The starting design is a nanobody, a single-domain antibody of 114 residues, and its target is a PepSY domain-containing protein from Caulobacteraceae. Every structure and every outcome below is computed by a prediction model, not measured, and real binding may differ. Residues are numbered sequentially along each chain as shown, so the nanobody numbers do not follow a standard antibody scheme.

The target sequence: MSRLVLTFAALAVLTPAIGHASSPDAWAAFQADVRAKCLAAAQAQGMKTPEVIVHPLGTEAYGVAVLREGTDKRICVYGKQSKKVELTPAT

The starting nanobody sequence: QVQLQESGGGLVQAGGSLRLSCAASGSISDDALVGWYRQAPGKQREFVAISIEGLTFYAGSVKGRFTISRDNAKNTVYLQMNSLEPEDTAVYYCNVEEGLDDYWGQGTQVTVSA

The predicted pose of the binder on its target:
């Protein structure tokens, strides 16, 4: 009885509750995930150490960050459900 | 408090164009997140386009056909909509997020006939 409950409870820790920003800890985790994934996407496209500014609200569906390095400036959108990012081309 | 008013909606034939305007009652900072959203009958409101600091991002369904822009001197956000399809029929809403403040217009109807 308790052994099955503990197993399912451990798996439930991996749920996407963090993506809904319902508490200070969840909001901080969301902001950190946006920053980390947007930075990784930028580095995959050739940026080295961009400044990453995570917008406090974003949209209903997306987290939003601006990335800057020198004259290279891009927007990164983070799908709140998918937790995947898309980075715009250099402008 | 900023108030937003959309205009430029209407009835248009497929393949046509419309330009939506969103006039703000006050200045919009350069780091404000501005955007357009739409809601078709019986559906949830969906993302169309956003702009922040001169950068833009589009929903895949409108990329290449729609252009968001803003004129800070006029406190106005635009959505140029080209190659319109019947699936673009919706009420279009303007949104401005400035810091923790979230402003919405009342919407403008766009109807694209076959």
């Amino acid at each position: 009885m308790s052994r099955l409950v503990l197993t399912f409870a451990a798996l439930a820790v991996l749920t996407p509750a963090i993506g809904h920003a319902s508490s200070p800890d969840a909001w901080a985790a969301f902001q950190a995930d946006v920053r980390a994934k947007c930075l990784a996407a930028a580095q995959a496209q050739g940026m080295k150490t961009p400044e990453v500014i995570v917008h406090p609200l974003g949209t209903e569906a997306y987290g939003v960050a601006v990335l800057r390095e020198g004259t290279d400036k891009r927007i990164c959108v983070y799908g709140k459900q998918s937790k995947k990012v898309e980075l715009t081309p250099a402008t | 408090q900023v108030q937003l008013q959309e205009s430029g909606g209407g009835l248009v034939q497929a393949g046509g164009s419309l330009r939506l305007s969103c006039a703000a009652s006050g200045s919009i900072s350069d780091d404000a997140l501005v955007g357009w959203y739409r809601q078709a009958p019986g559906k949830q409101r969906e993302f169309v386009a956003i702009s922040i600091e001169g950068l833009t991002f589009y929903a895949g369904s409108v990329k290449g056909r729609f252009t968001i822009s803003r004129d800070n001197a006029k406190n106005t956000v635009y959505l140029q909509m080209n190659s319109l399809e019947p699936e673009d029929t919706a009420v279009y809403y303007c949104n401005v997020e400035e810091g923790l403040d979230d402003y919405w217009g009342q919407g403008t109807q766009v109807t694209v006939s076959a």

In the predicted pose, the nanobody sits against a patch made of target strands (around Ile53, Val64 to Arg68, Lys73 to Val77, and Glu86) and nearby loops (His55 to Glu60, and Thr88). The second binder loop, CDR2, covers the strands. Its Ile50, Ile52, Leu55 and Phe57 lie against target Val64, Val66, Ile75, Val77 and their neighbours, while its Glu53 forms a salt bridge with target Arg68 and a backbone hydrogen bond to target Lys73. Leu33 in CDR1 rests on target His55, Gly58 and Val64. In CDR3, Glu97 and Leu100 meet the target loop at His55, Pro56 and Leu57. At the edge, framework Arg45 pairs with target Glu60. The site is therefore mostly greasy in the middle, with charges around it. This design is the first baseline, and each round asks how a change to it fares.

Round 1 combines two CDR2 mutations, Ile50Phe and Leu55Tyr. The modelled interaction gets plainly weaker, and the baseline stays. Before the change, binder Ile50 packs against target Val64 and Ile75, and binder Leu55 covers target Lys73, Arg74, Ile75 and Thr91. With both aromatic rings in place, the model no longer settles on a reliable placement, so there are no new contacts to read. Perhaps two larger side chains are too much for this closely packed region, but the pair cannot tell us which one costs more.

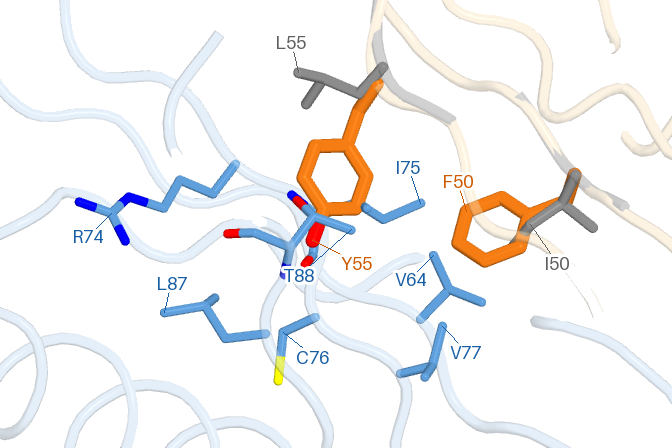
Binder mutations Leu55Tyr and Ile50Phe, with the old side chains in gray, the new ones in orange and target residues including Val64, Arg74, Ile75 and Val77 in blue, laid onto the earlier design's pose. Only one of the repeated predictions is pictured each time, with dashes for its possible hydrogen bonds; the text goes by what most predictions agree on, which may be fewer bonds.

Round 2 pairs Leu33Thr in CDR1 with Phe57Tyr in CDR2. The variant is far inferior by the score, so the baseline is unchanged. In the baseline, binder Leu33 sits on target His55, Gly58 and Val64, while binder Phe57 lies across target Ile75, Val77, Glu86 and Thr88. The variant's pose is too uncertain to show what replaces these contacts. Threonine is smaller and more polar than leucine, which may suit the greasy spot near target Val64 poorly. With two mutations made together, though, the blame cannot yet be assigned.

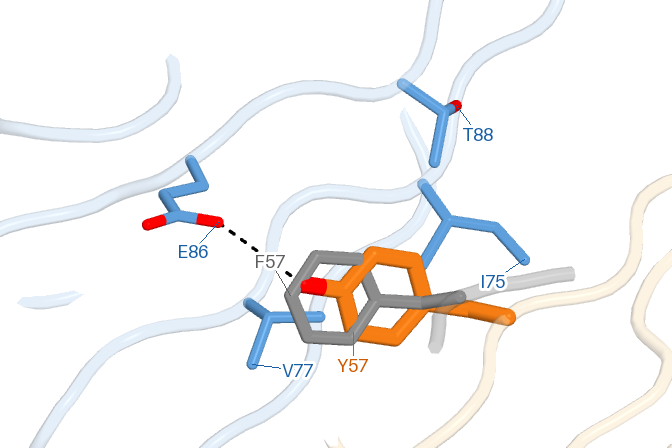
Binder mutation Phe57Tyr beside target residues Ile75, Val77, Glu86 and Thr88.

Round 3 makes one mutation, Leu55Phe, and it is computed to be strongly unfavorable. The baseline stays. Binder Leu55 lies on target Lys73, Arg74, Ile75 and Thr91, a stretch that mixes a greasy side chain with two positively charged ones. Phenylalanine is just as greasy as leucine but bulkier, and the model cannot place the variant with any assurance. Size is the likelier problem, then, rather than a loss of greasy character.

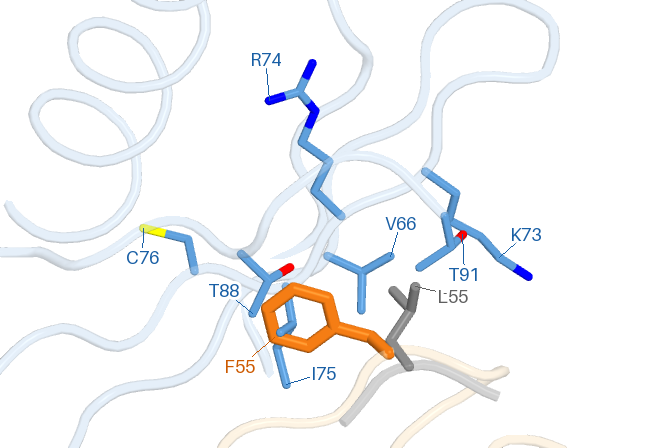
Binder mutation Leu55Phe near target residues Lys73, Arg74, Ile75 and Thr91, laid onto the earlier design's pose.

Round 4 takes Phe57Tyr by itself. The modelled interface improves plainly, and the variant becomes the new baseline. The tyrosine keeps the packing on target Ile75, Val77 and Glu86, and it adds a side-chain hydrogen bond to Glu86. That is a natural reading of the gain: the ring still covers the greasy strand residues, while the added hydroxyl gives the acidic neighbour a polar partner. This round also sheds light on round 2. Since Phe57Tyr is favorable alone, the earlier loss probably comes from Leu33Thr, or from the two mutations acting together.

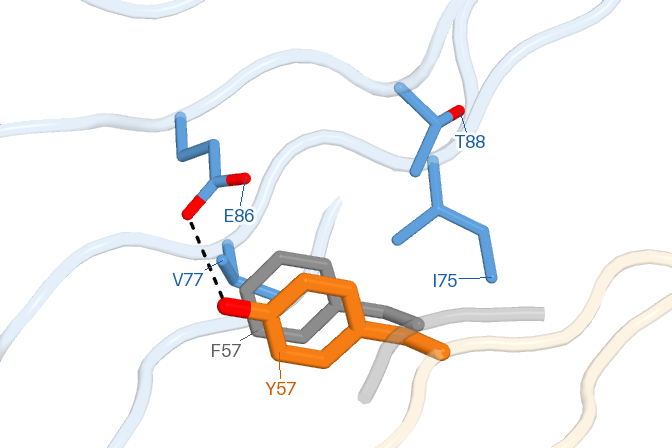
Binder mutation Phe57Tyr facing target residues Ile75, Val77, Glu86 and Thr88.

Round 5 tests Glu53Met in CDR2. The modelled interaction gets much weaker, and the baseline stays. Binder Glu53 holds a salt bridge with target Arg68, and its backbone hydrogen-bonds to target Lys73. Methionine has no charge, so it cannot keep the salt bridge, and this may be part of the cost. The model does not give a dependable pose for the variant, so we cannot see whether the backbone bond survives.

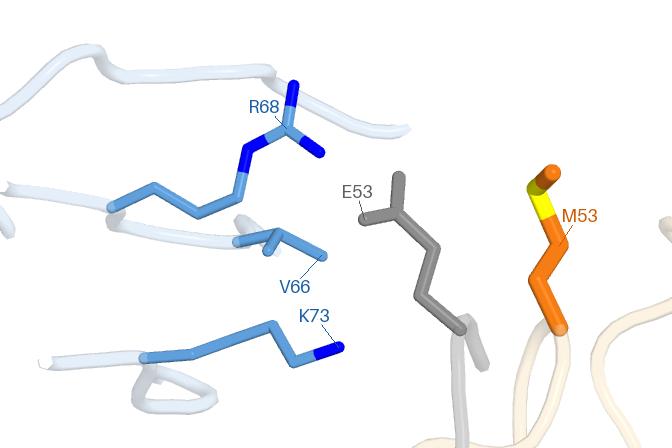
Binder mutation Glu53Met near target residues Val66, Arg68 and Lys73.

Round 6 returns to position 55 with a smaller side chain, Leu55Val. This is plainly inferior by the score, and the baseline holds. Here the pose is clear, and the contacts look the same as before: both leucine and valine pack on target Lys73, Arg74 and Ile75. The listed contacts therefore do not explain the loss. Valine is a little smaller and may fill the space less fully, but that is only a guess.

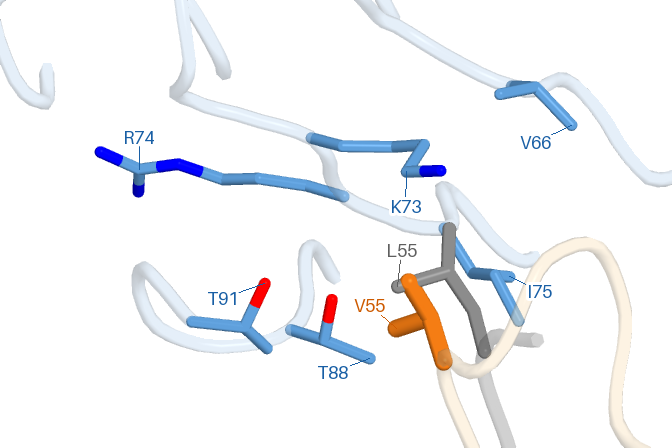
Binder mutation Leu55Val beside target residues Val66, Lys73, Arg74 and Ile75.

Round 7 moves to CDR3 with Asp101Asn, which leaves the modelled interaction essentially unchanged. The baseline is kept. Binder Asp101 only grazes target Leu57, and the asparagine has no lasting contact with the target at all. Removing a negative charge here matters little, presumably because the side chain has no close partner to lose.

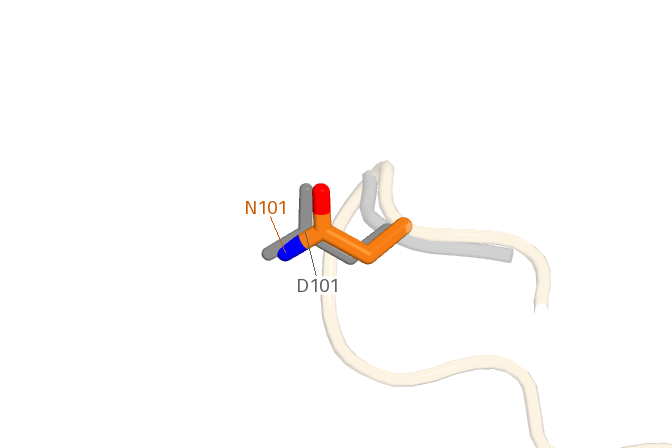
Binder mutation Asp101Asn, with no target residue close enough to be drawn.

Round 8 brings together three CDR2 mutations, Glu53Met, Thr56Ser and Tyr57Leu. The modelled interface deteriorates badly, and the baseline stays. Three features of the baseline are at stake: the salt bridge from binder Glu53 to target Arg68, a marginal touch of binder Thr56 on target Ile75 and Thr88, and the packing and hydrogen bond of binder Tyr57 at target Glu86. The prediction is too unsure to show which of them remain. Leucine cannot make the side-chain hydrogen bond that tyrosine makes, so Tyr57Leu is one suspect, but this round does not isolate it.

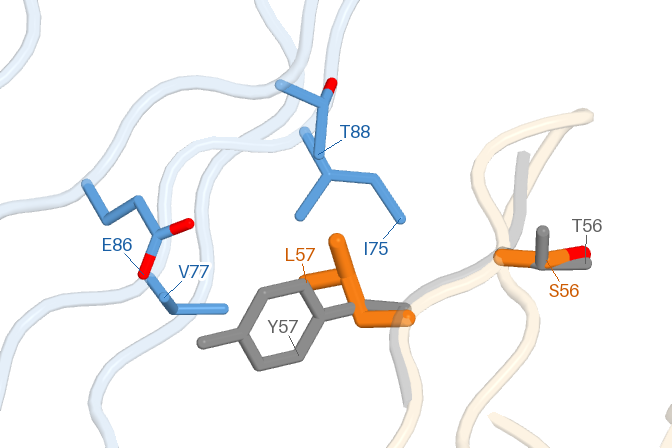
Binder mutations Tyr57Leu and Thr56Ser near target residues Ile75, Val77, Glu86 and Thr88, laid onto the earlier design's pose.

Round 9 joins Leu55Val to two CDR3 mutations, Glu97Ala and Glu98Gln. The set is computed to be favorable by a plain margin, and all three are carried into the new baseline. Binder Val55 again covers target Lys73, Arg74 and Ile75. At position 97, alanine keeps both the backbone hydrogen bond to target His55 and the packing on target Leu57. Position 98 has no steady target contact before or after. The contacts hardly change, so they do not account for the gain. Leu55Val loses when made alone in round 6, which suggests that the benefit depends on the CDR3 mutations, though we cannot say which. Both remove a negative charge.

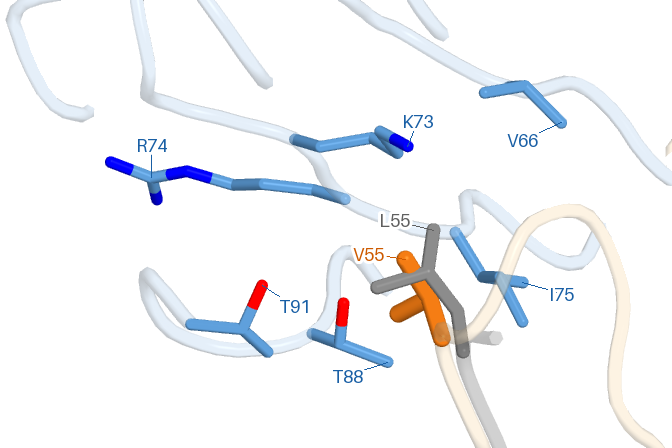
Binder mutation Leu55Val beside target residues Val66, Lys73, Arg74 and Ile75.

Round 10 isolates Tyr57Leu on this new baseline. It is far inferior by the score, and the baseline stays. Binder Tyr57 packs on target Val77, Glu86 and Thr88 and hydrogen-bonds to Glu86. Leucine still reaches Val77 and Thr88, but both the hydrogen bond and the contact with Glu86 are gone. Greasy contact alone does not seem to be enough at this position. The result also makes Tyr57Leu a likely contributor to the loss in round 8.

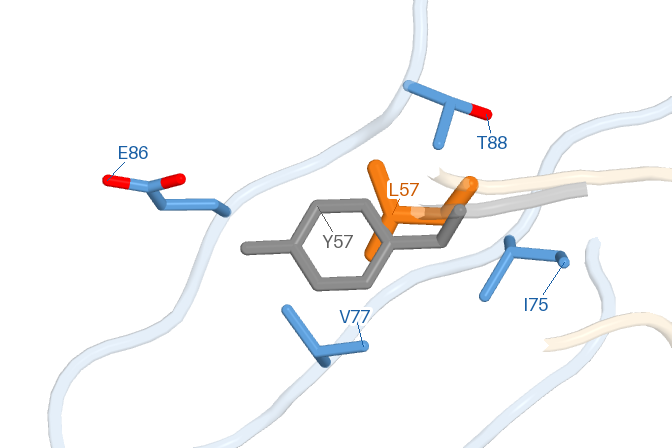
Binder mutation Tyr57Leu against target residues Ile75, Val77, Glu86 and Thr88.

Round 11 trims two leucines at once, Leu33Gly in CDR1 and Leu100Val in CDR3. The modelled interaction gets much weaker, and neither mutation is kept. Binder Leu33 sits on target His55, Gly58 and Val64, and binder Leu100 on target Pro56. The variant has no trustworthy pose. Glycine has no side chain to cover the greasy spot that Leu33 fills, which probably hurts, but the share due to Leu100Val is unknown.

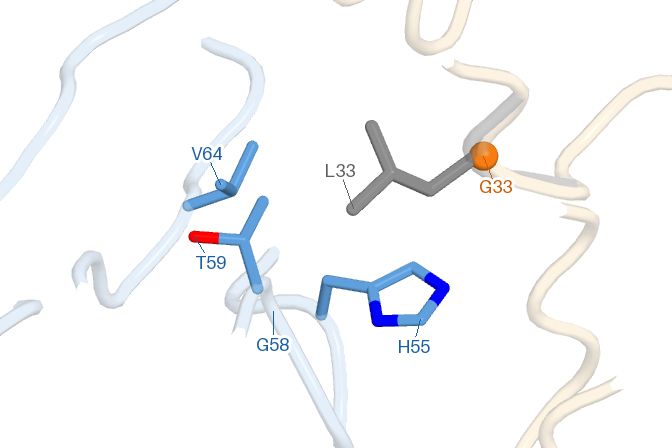
Binder mutation Leu33Gly near target residues His55, Gly58, Thr59 and Val64, laid onto the earlier design's pose.

Round 12 combines Glu53Met and Thr56Ser on the current baseline. The modelled interface improves plainly, and both mutations are carried forward. Binder Met53 gives up the salt bridge with target Arg68, but it packs on target Ile53 and Val66 and keeps the backbone hydrogen bond to Lys73. Ser56 touches target Ile75 and Thr88 as lightly as Thr56 did. A plausible reading is that greasy contact makes up for the lost charge pair. Yet Glu53Met alone fails in round 5, on an earlier baseline. Either Thr56Ser or the changes made since then could account for the difference, and these rounds do not separate them.

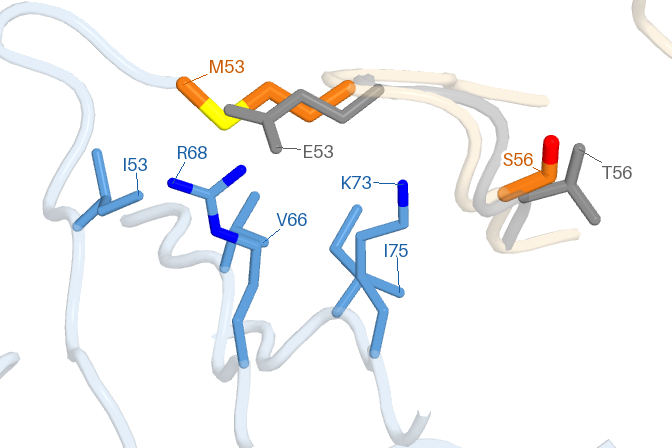
Binder mutations Glu53Met and Thr56Ser near target residues Ile53, Val66, Arg68, Lys73 and Ile75.

Round 13 pairs Leu33Ser with Ser56Asn. This is computed to be strongly unfavorable, and the baseline stays. Binder Leu33 again loses its greasy side chain, this time to a small polar one, opposite target His55, Gly58 and Val64. Position 56 makes only faint contact with target Ile75 and Thr88. The model is unsure of the variant's placement. Loss of greasy cover at position 33 is the simpler explanation, but Ser56Asn may contribute.

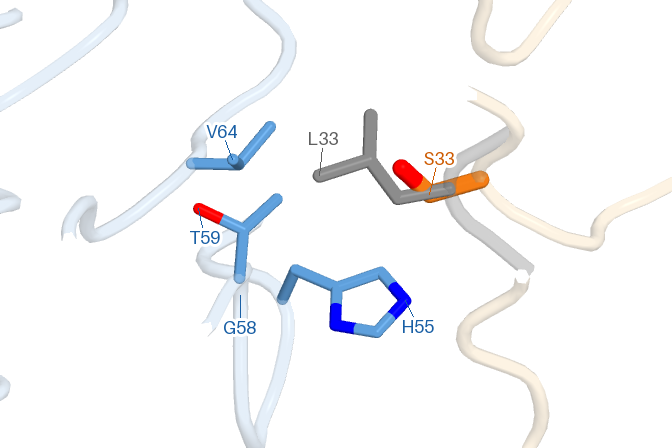
Binder mutation Leu33Ser beside target residues His55, Gly58, Thr59 and Val64.

Round 14 keeps Ser56Asn and pairs it with Ile50Ser. The modelled interface deteriorates sharply, and the baseline is unchanged. In the baseline, binder Ile50 packs on target Ile75, in the greasy middle of the site. Serine is small and polar, a poor match for that neighbour, and no firm pose emerges. Since Ser56Asn is present here too, its own effect remains unknown.

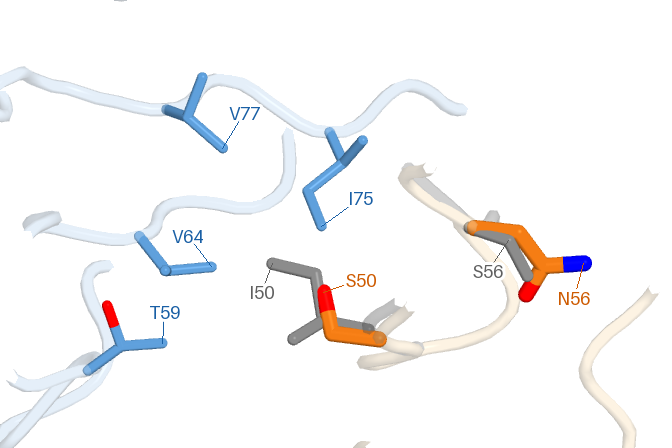
Binder mutations Ile50Ser and Ser56Asn near target residues Thr59, Val64, Ile75 and Val77, laid onto the earlier design's pose.

Round 15 makes Ser56Phe alone. The variant is plainly inferior by the score, and the baseline stays. Despite its much larger side chain, binder Phe56 brushes target Ile75 and Thr88 no more firmly than Ser56 does. The added greasy surface finds no new partner on the target, which may be why it brings no benefit, but the contacts do not show why it does harm.

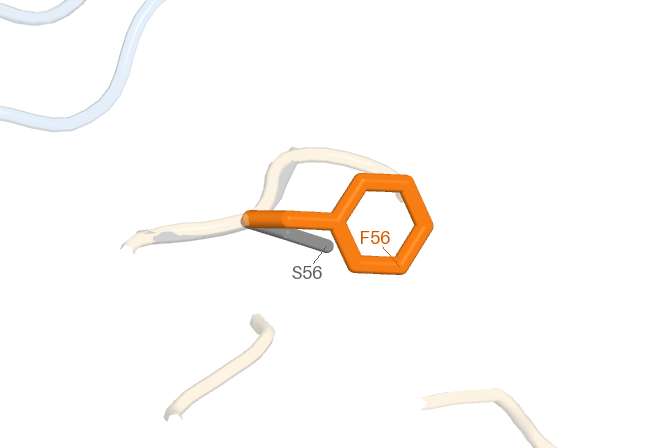
Binder mutation Ser56Phe, with no target residue close enough to be drawn.

Round 16 combines Tyr57Lys, Leu100Ser and Asp101Gly. The modelled interaction gets much weaker, and none of the three is kept. Binder Lys57 forms a salt bridge with target Glu86 and still packs on Val77 and Thr88, but it loses the contact with Ile75. Binder Ser100 merely skims target Leu57, where Leu100 had packed on Pro56. The new charge pair evidently does not rescue the set. Lost greasy contact at positions 57 and 100 may explain the drop, though the shares cannot be separated.

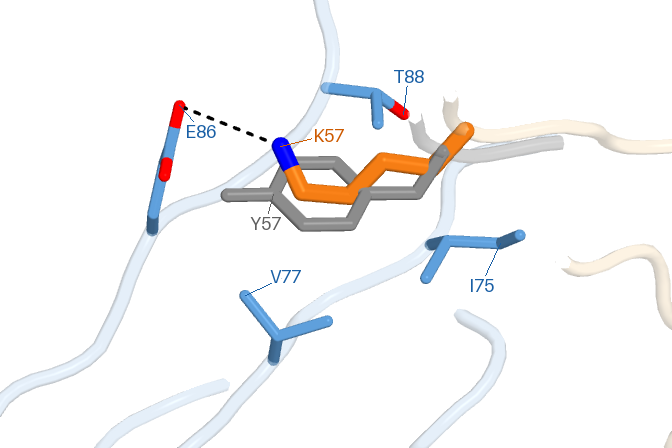
Binder mutation Tyr57Lys facing target residues Ile75, Val77, Glu86 and Thr88.

Round 17 makes Ala97Arg in CDR3. The modelled interaction gets plainly stronger, and the mutation is carried forward. The backbone hydrogen bond from position 97 to target His55 remains. The long arginine side chain now also packs on target Leu57 and Thr59 and hydrogen-bonds to the backbone of target Gly58. Its reach and its polar end probably suit this loop, where alanine is too short to do the same.

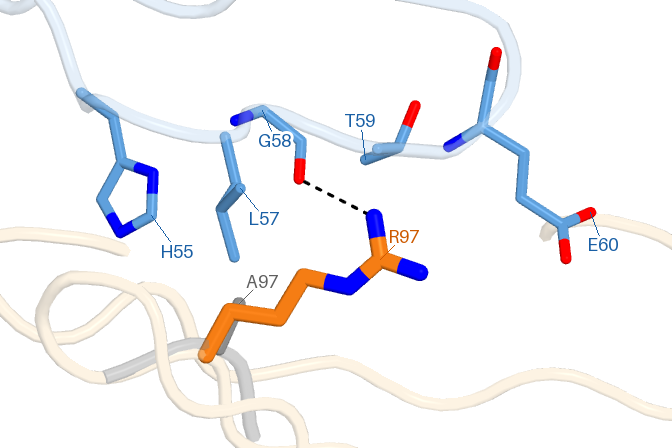
Binder mutation Ala97Arg near target residues His55, Leu57, Gly58, Thr59 and Glu60.

That was the last round, and its variant is the best design overall. It is predicted to be far superior to the starting design, and it differs from it by Glu53Met, Leu55Val, Thr56Ser, Phe57Tyr, Glu97Arg and Glu98Gln.

The final nanobody sequence: QVQLQESGGGLVQAGGSLRLSCAASGSISDDALVGWYRQAPGKQREFVAISIMGVSYYAGSVKGRFTISRDNAKNTVYLQMNSLEPEDTAVYYCNVRQGLDDYWGQGTQVTVSA

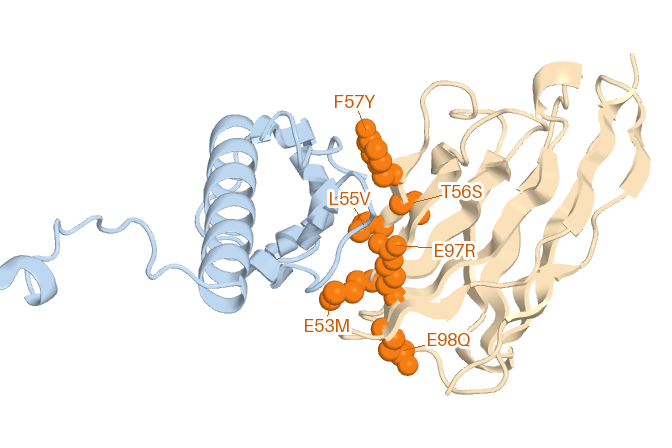
The whole final complex, with the target in pale blue, the binder in pale orange and the side chains that differ from the start as orange spheres.

What does this target want from a binder, according to the predictions? First, a greasy core. They favor leucine at binder position 33, against target His55, Gly58 and Val64; threonine, glycine and serine all appear in losing variants, though always with a second mutation. They favor isoleucine at position 50, again with the caution that its replacements were never tested alone. Position 55 wants a modest greasy side chain over target Lys73, Arg74 and Ile75. Phenylalanine fails there, and valine succeeds only alongside the CDR3 mutations.

Second, polar groups placed where they have a partner. Position 57 favors tyrosine, which combines a ring over the strand with a hydrogen bond to target Glu86; leucine loses the bond, and lysine, tested with other mutations, does not replace the whole. Position 97 favors arginine, which reaches along the target loop from Leu57 to Thr59. At position 53, methionine can replace glutamate, but only in the later setting with Ser56. Position 56 is best kept small, since phenylalanine there is unfavorable. At position 100, leucine remains the safer choice on limited evidence, and Asp101 seems to matter little.

The broad advice is to avoid bulky rings at position 55, to avoid small polar residues in the greasy core, and to retest a mutation when its surroundings change, because positions 53 and 55 both give different answers in different company.